# Substitutions in a minibinder against trigger factor

The target is trigger factor from Neisseriaceae, possibly a single domain of it.

Target sequence: MNKPWAFNDLHGFKDFVVFVQLCAPNNFPVYEDEPPEYRWTFEKAFHDLRLGLDMAVEEKGAKPVFEQCKQLVDKAYQHYEAGEEDEGWYTLEEVHKLLKKVRTQ

Starting binder sequence: PGPLSKFKELFAELPPRVQRQVSRYLSESDADVTSHEAAVRLFAEILRELLENGEGVDLSDGDLDAIERARRRILA

The predicted pose of the binder on its target:
């Protein structure tokens, strides 16, 4: 049943990255009857992308791939701010591809 | 509208449980979705799979109806 997109490990975070890719910058769903604090926005989504990368570091240790992903998240944010939706999409795809290389087992 | 706008529009109209399943399927897929056409084709395939296997992923009858409507819009 739920609720907002939540993640508590790298496996779930990979799904969240795809969710952001599918919705950014301005197509985040608005769920009827959902409390306003759970409503997705562009800013909340990118805040949570950074939290997820911090969580990935806690789970797997510091790795160059996570630093690359942090830089790519910043790049995607800038693309979306500039109205460059295709470049934002491809940049988040790159983040997702890099995260898939990190085993969760 | 941008090349991805139709795809994002259809995704945004899906119920939240369906959106989660689409995202999970894409996340777990080895498919390369670097083009808009590839993304649309994969989206249509995911919706077909969810229609066939929706009970296994806790989708309601309303969720399945929404999936069927979205598939018809893609295939039209």
């Amino acid at each position: 049943m739920n609720k907002p997109w939540a993640f508590n490990d790298l496996h779930g975070f990979k799904d969240f990255v795809v969710f952001v890719q599918l919705c950014a910058p301005n197509n985040f769903p608005v769920y009827e009857d959902e409390p306003p604090e759970y409503r997705w926005t562009f800013e909340k989504a990118f805040h949570d992308l950074r939290l997820g990368l911090d969580m990935a570091v806690e789970e797997k240790g510091a790795k160059p791939v996570f630093e690359q992903c942090k830089q790519l998240v910043d790049k995607a944010y800038q693309h979306y701010e500039a109205g460059e939706e295709d470049e934002g999409w491809y940049t988040l795809e790159e983040v997702h591809k890099l995260l898939k290389k990190v085993r969760t087992q | 509208p941008g090349p991805l706008s139709k795809f994002k529009e259809l995704f945004a109209e899906l119920p939240p449980r369906v959106q989660r399943q689409v995202s999970r399927y894409l996340s777990e897929s080895d498919a390369d979705v670097t083009s808009h056409e590839a993304a649309v084709r994969l989206f249509a395939e995911i919706l077909r799979e969810l229609l066939e296997n929706g009970e296994g992923v806790d989708l309601s009858d309303g969720d399945l109806d929404a999936i069927e409507r979205a598939r018809r819009r893609i295939l039209a």

All structures and outcomes here are computed predictions, unconfirmed by experiment.

1. If K8E is made in the starting binder, which serves as the first reference, predicted binding goes down. Binder K8, in helix 1, lies against target L22, N27 and W89, hydrogen-bonds to the backbone of A24 and forms a salt bridge with E85. The variant cannot be placed reliably on the target, so its contacts are unknown. Glutamate probably forfeits both polar links and brings a negative charge toward E85. K8 is retained.

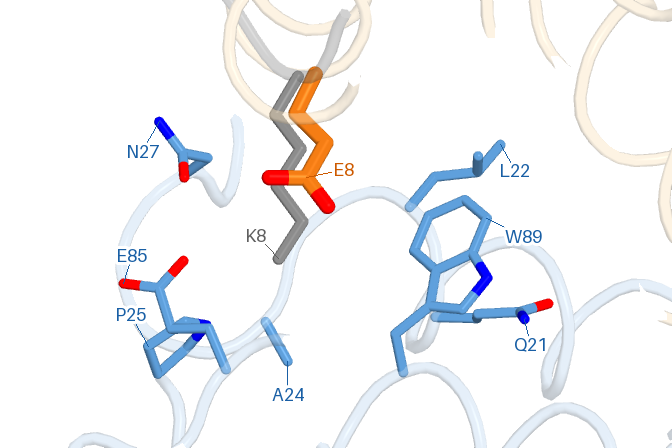
K8E laid onto the earlier design's pose, with the old side chain gray, the new one orange and target residues, including L22, A24, E85 and W89, blue. Only one of the repeated predictions is pictured each time, with dashes for its possible hydrogen bonds; a bond that most other predictions lack is treated as absent in the text.

2. In the L4V variant, the binder's predicted hold on the target is essentially unchanged. Leucine and valine both rest on target W89 from this helix 1 position, so the shorter side chain appears sufficient. Elsewhere, W89 gains a contact with binder V33 and loses one with binder A39. The reference keeps L4.

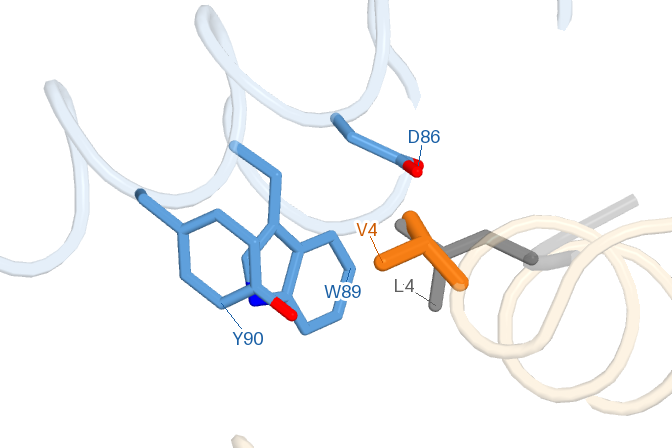
L4V beside target D86, W89 and Y90.

3. Set against the reference, the F7R variant is predicted to bind worse. Binder F7, in helix 1, meets the nonpolar side chains of target L22 and W89. No dependable arrangement of the complex emerges with arginine, but the cost of burying a charge on that surface is a plausible cause. The substitution is dropped.

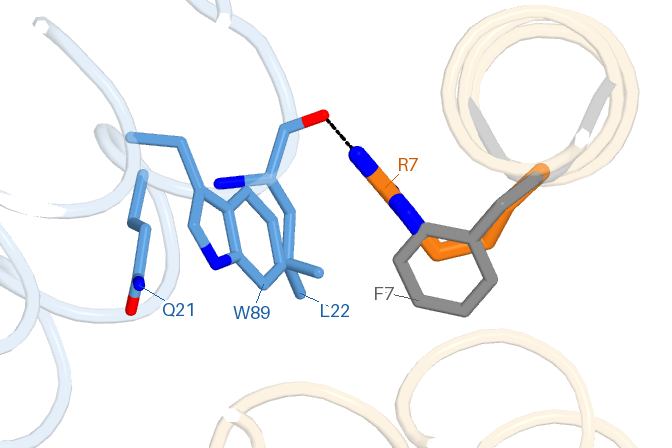
F7R with target Q21, L22 and W89.

4. With R20Q, predicted binding stays about level. Binder R20, in helix 2, leans on target W5, and glutamine does the same. The contact seems not to require a positive charge. The reference stands.

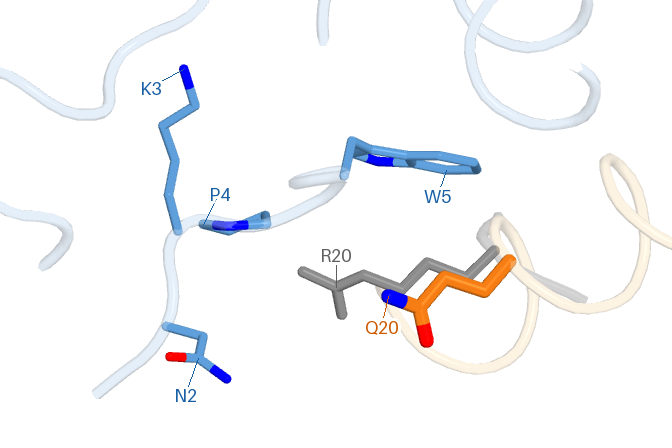
R20Q near target N2, K3, P4 and W5.

5. In the V33P variant, the modelled hold is much the same. Binder V33 sits in a loop and only grazes target W89 and E93, while proline brushes Y90. Binder A39 again loses its contact with target W89 at no evident cost. V33 stays.

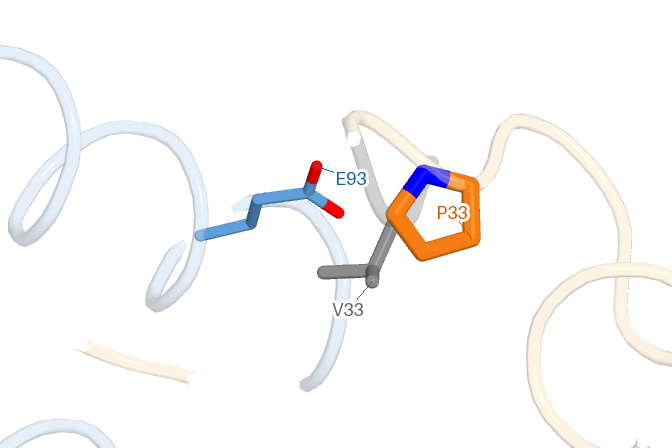
V33P beside target E93.

6. The R20E variant is judged equivalent to the reference in predicted binding. Glutamate still lies against target W5. Since positive, neutral and negative side chains fare alike, the contact may rely on the methylene groups they share. R20 is kept.

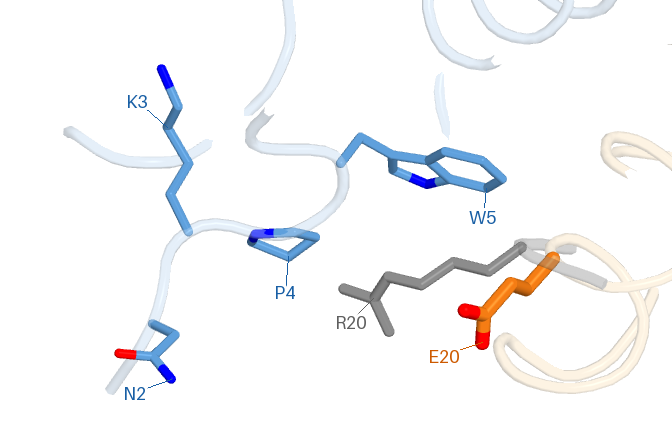
R20E near target N2, K3, P4 and W5.

7. If S23V is made, predicted binding rises sharply. Binder S23, in helix 2, touches only target W5, whereas valine also reaches D15, V18 and F19. Its branched, nonpolar side chain probably fills a largely hydrophobic recess that serine leaves partly empty. Elsewhere, the backbone of binder V33 gains a hydrogen bond to target E93, and binder A39 parts from target W89. This variant becomes the reference.

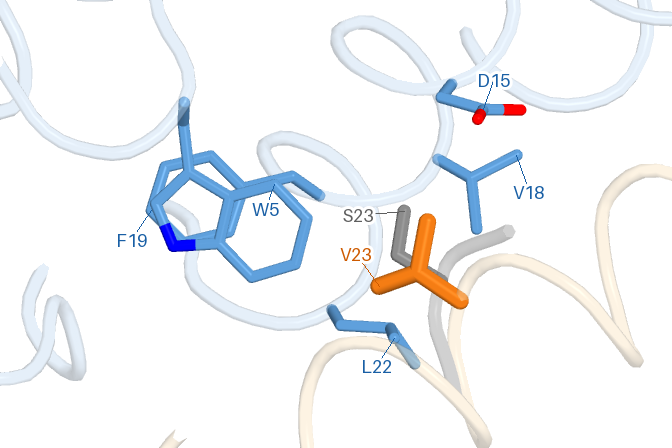
S23V among target W5, D15, V18, F19 and L22.

8. In the G2A variant, the expected hold is about unchanged. Neither glycine nor alanine makes a lasting contact with the target from this binder loop, so the added methyl group has no apparent partner. It is not carried forward.

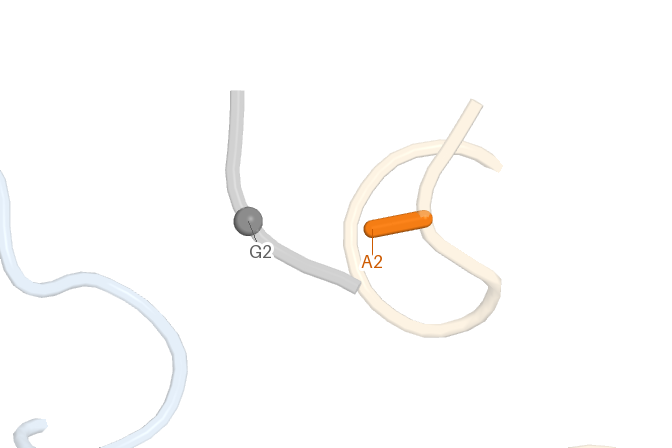
G2A, with the old binder laid onto the new pose and no target residue close enough to draw.

9. Compared with the reference, V23Y is predicted to bind far worse. Tyrosine keeps valine's contacts with target W5, D15 and F19 but loses V18. The phenolic ring is probably too large to settle where valine sits. V23 remains.

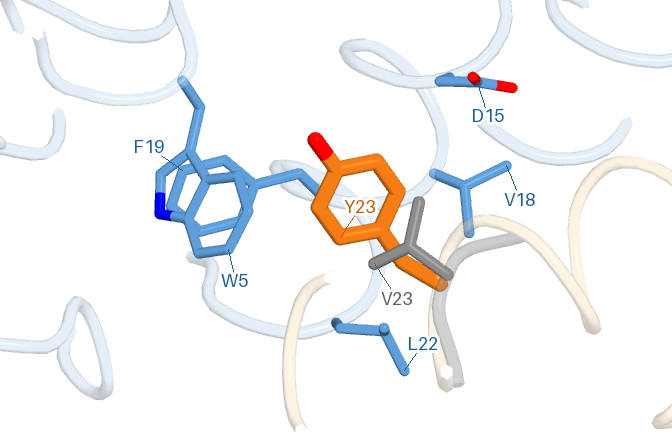
V23Y among target W5, D15, V18, F19 and L22.

10. Making L26W raises predicted binding. Binder L26, in helix 2, covers target V18 and L22, and tryptophan keeps both while extending to W89. The broad indole ring appears to span more of this nonpolar surface, enough to outweigh the loss of the hydrogen bond between the binder's V33 backbone and target E93. L26W joins S23V in the reference.

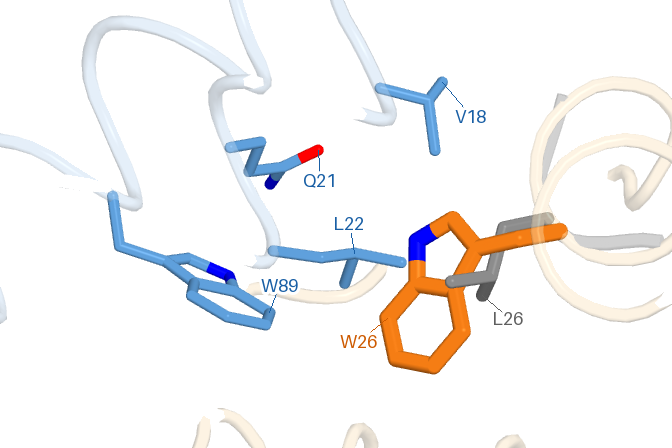
L26W with target V18, Q21, L22 and W89.

11. In the F7I variant, the binder's predicted hold is far stronger. In the current reference, binder F7 no longer touches the target consistently, whereas isoleucine sits against target W89. Binder L4 and H36 also come to rest on target Y90, the H36 backbone gains a hydrogen bond to it, and binder D32 is no longer close to the like charge of target E93. The smaller side chain may fit better alongside binder W26 and let the wider interface settle, although F7I is not tested without W26. The reference takes up F7I.

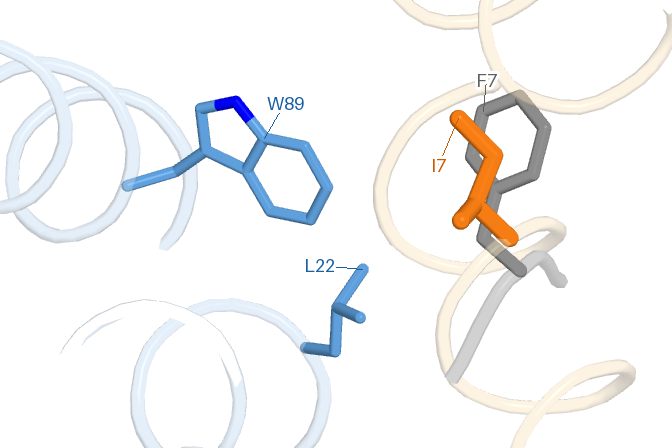
F7I beside target L22 and W89.

12. The V23F variant is judged far worse than the reference in predicted binding. Like tyrosine, phenylalanine touches target W5, D15 and F19 but misses V18. Binder S27 picks up a contact with V18, yet binder I7 leaves target W89, and a salt bridge from binder R24 to target D15 is lost. The similar result for both rings points to bulk, more than tyrosine's hydroxyl, as the difficulty. Valine is retained.

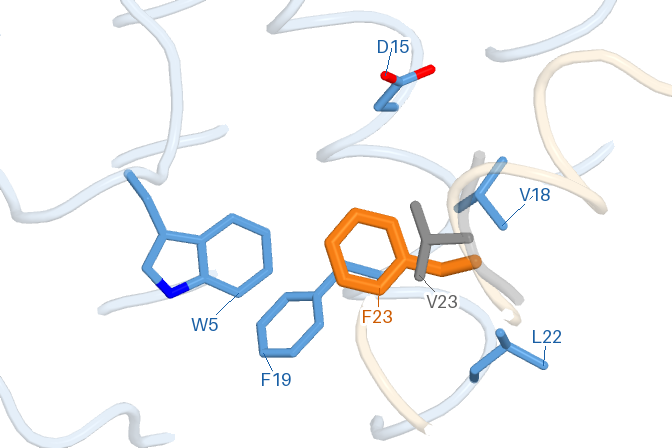
V23F among target W5, D15, V18, F19 and L22.

13. If V23R is made, predicted binding falls steeply. Arginine touches target D15 and F19 and forms a salt bridge with D15, but gives up W5 and V18. Binder K8, F11 and R20 also lose their packing against target A24, F19 and W5, respectively. The new charge pair apparently cannot repay the disruption caused by a long side chain at this site. The reference keeps V23.

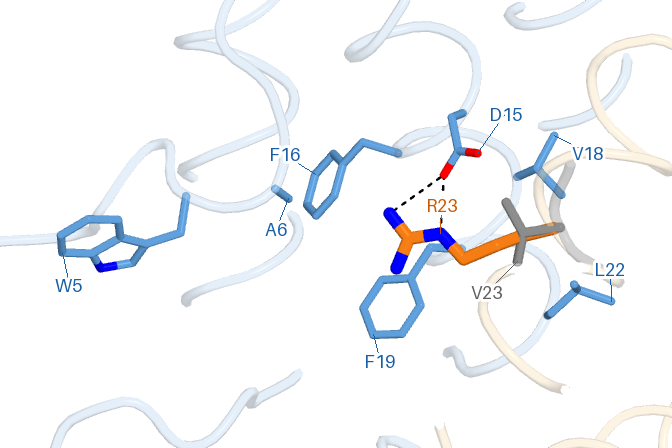
V23R with target residues including W5, D15, V18 and F19.

14. In the E28L variant, the computed hold is about the same. Binder E28, at the end of helix 2, has only glancing contact with target H11 and K100, and leucine merely skims K100. The salt bridge from binder D30 to target K100 disappears, which suggests that this pair contributes little. The substitution is set aside.

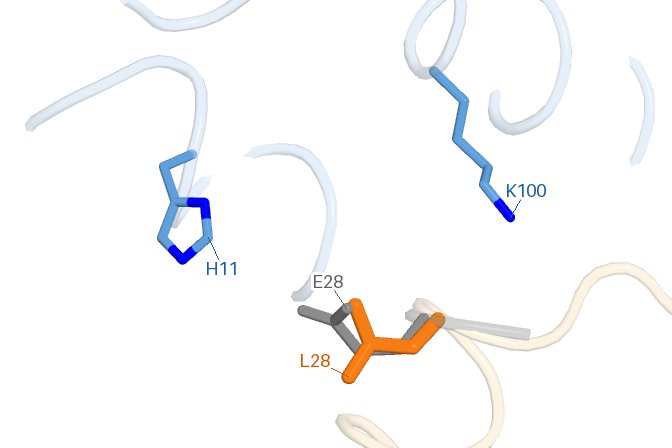
E28L near target H11 and K100.

15. Weighed against the reference, R24H gives equivalent predicted binding. Binder R24, in helix 2, forms a salt bridge with target D15, which histidine scarcely reaches. Such a bridge may gain little over leaving both charges solvated by water. R24 stays.

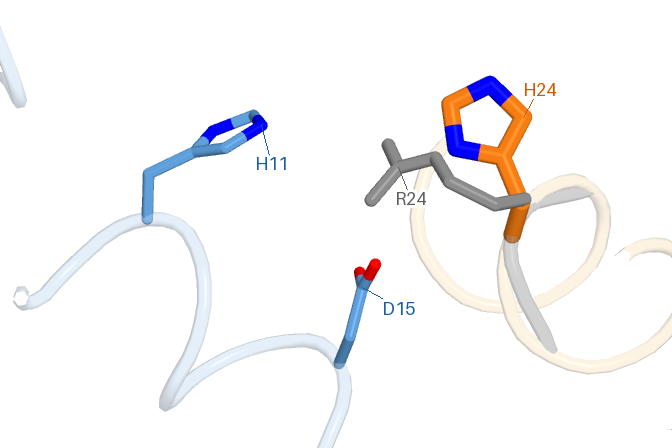
R24H near target H11 and D15.

16. With R20Y, expected binding stays roughly where it is. Tyrosine lies on target W5, as arginine, glutamine and glutamate do at this binder position. An aromatic ring brings no evident advantage, and the reference is unaltered.

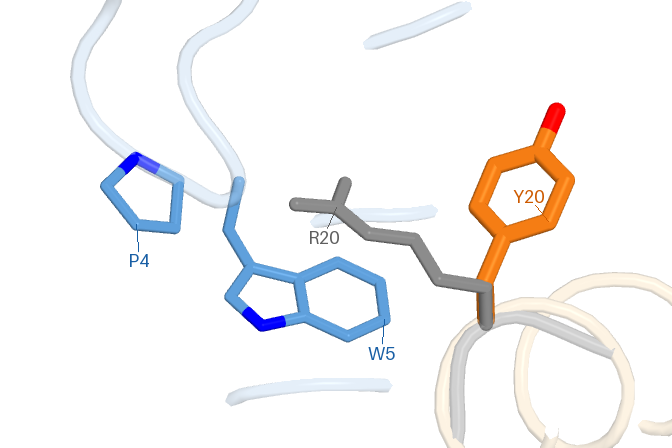
R20Y beside target P4 and W5.

17. In the H36E variant, the predicted hold is essentially unchanged. Binder H36, in helix 3, hydrogen-bonds to target D86 and Y90 and rests against Y90. Glutamate preserves only the backbone hydrogen bond to Y90 and puts a like charge near D86. These changes would suggest a penalty, so the contacts do not explain the outcome. H36 is kept.

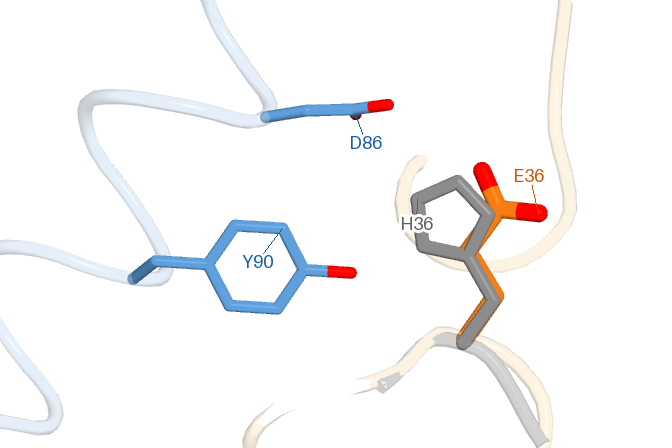
H36E beside target D86 and Y90.

The best design in the series is F7I/S23V/L26W. It is predicted to bind far better than the starting binder, and its interface is modelled with confidence.

Final binder sequence: PGPLSKIKELFAELPPRVQRQVVRYWSESDADVTSHEAAVRLFAEILRELLENGEGVDLSDGDLDAIERARRRILA

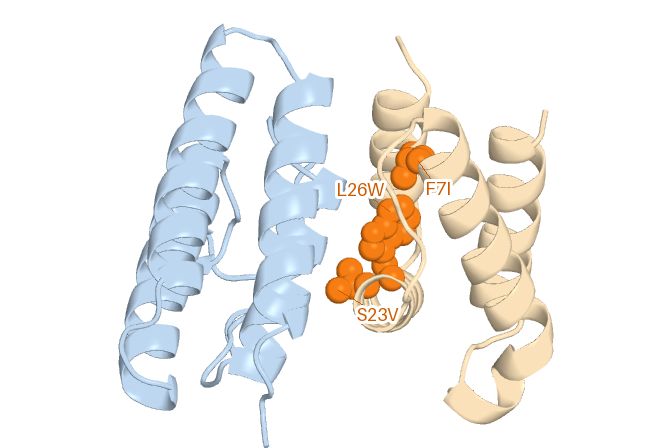
The whole final complex, with the target pale blue, the binder pale orange and the F7I/S23V/L26W side chains as orange spheres.

The predictions favor a binder that covers two adjoining nonpolar areas of the target with side chains of suitable size. At the site lined by target W5, V18 and F19, binder position 23 does best with compact, hydrophobic valine, while serine, phenylalanine, tyrosine and arginine all fare far worse. The surface across target V18, L22 and W89 accepts more bulk. There the predictions prefer tryptophan to leucine at binder position 26 and, with that tryptophan present, isoleucine to phenylalanine at position 7. Binder L4 and F11 complete the nonpolar face, although F11 is never varied.

Among the polar residues, the predictions favor keeping binder K8, which combines packing, a hydrogen bond and a salt bridge to target E85. Binder positions 2, 4, 20, 24, 28, 33 and 36 tolerate the substitutions tried, even where a salt bridge or hydrogen bond is lost. The changes to avoid are a negative charge at position 8, arginine at position 7 and a large side chain at position 23.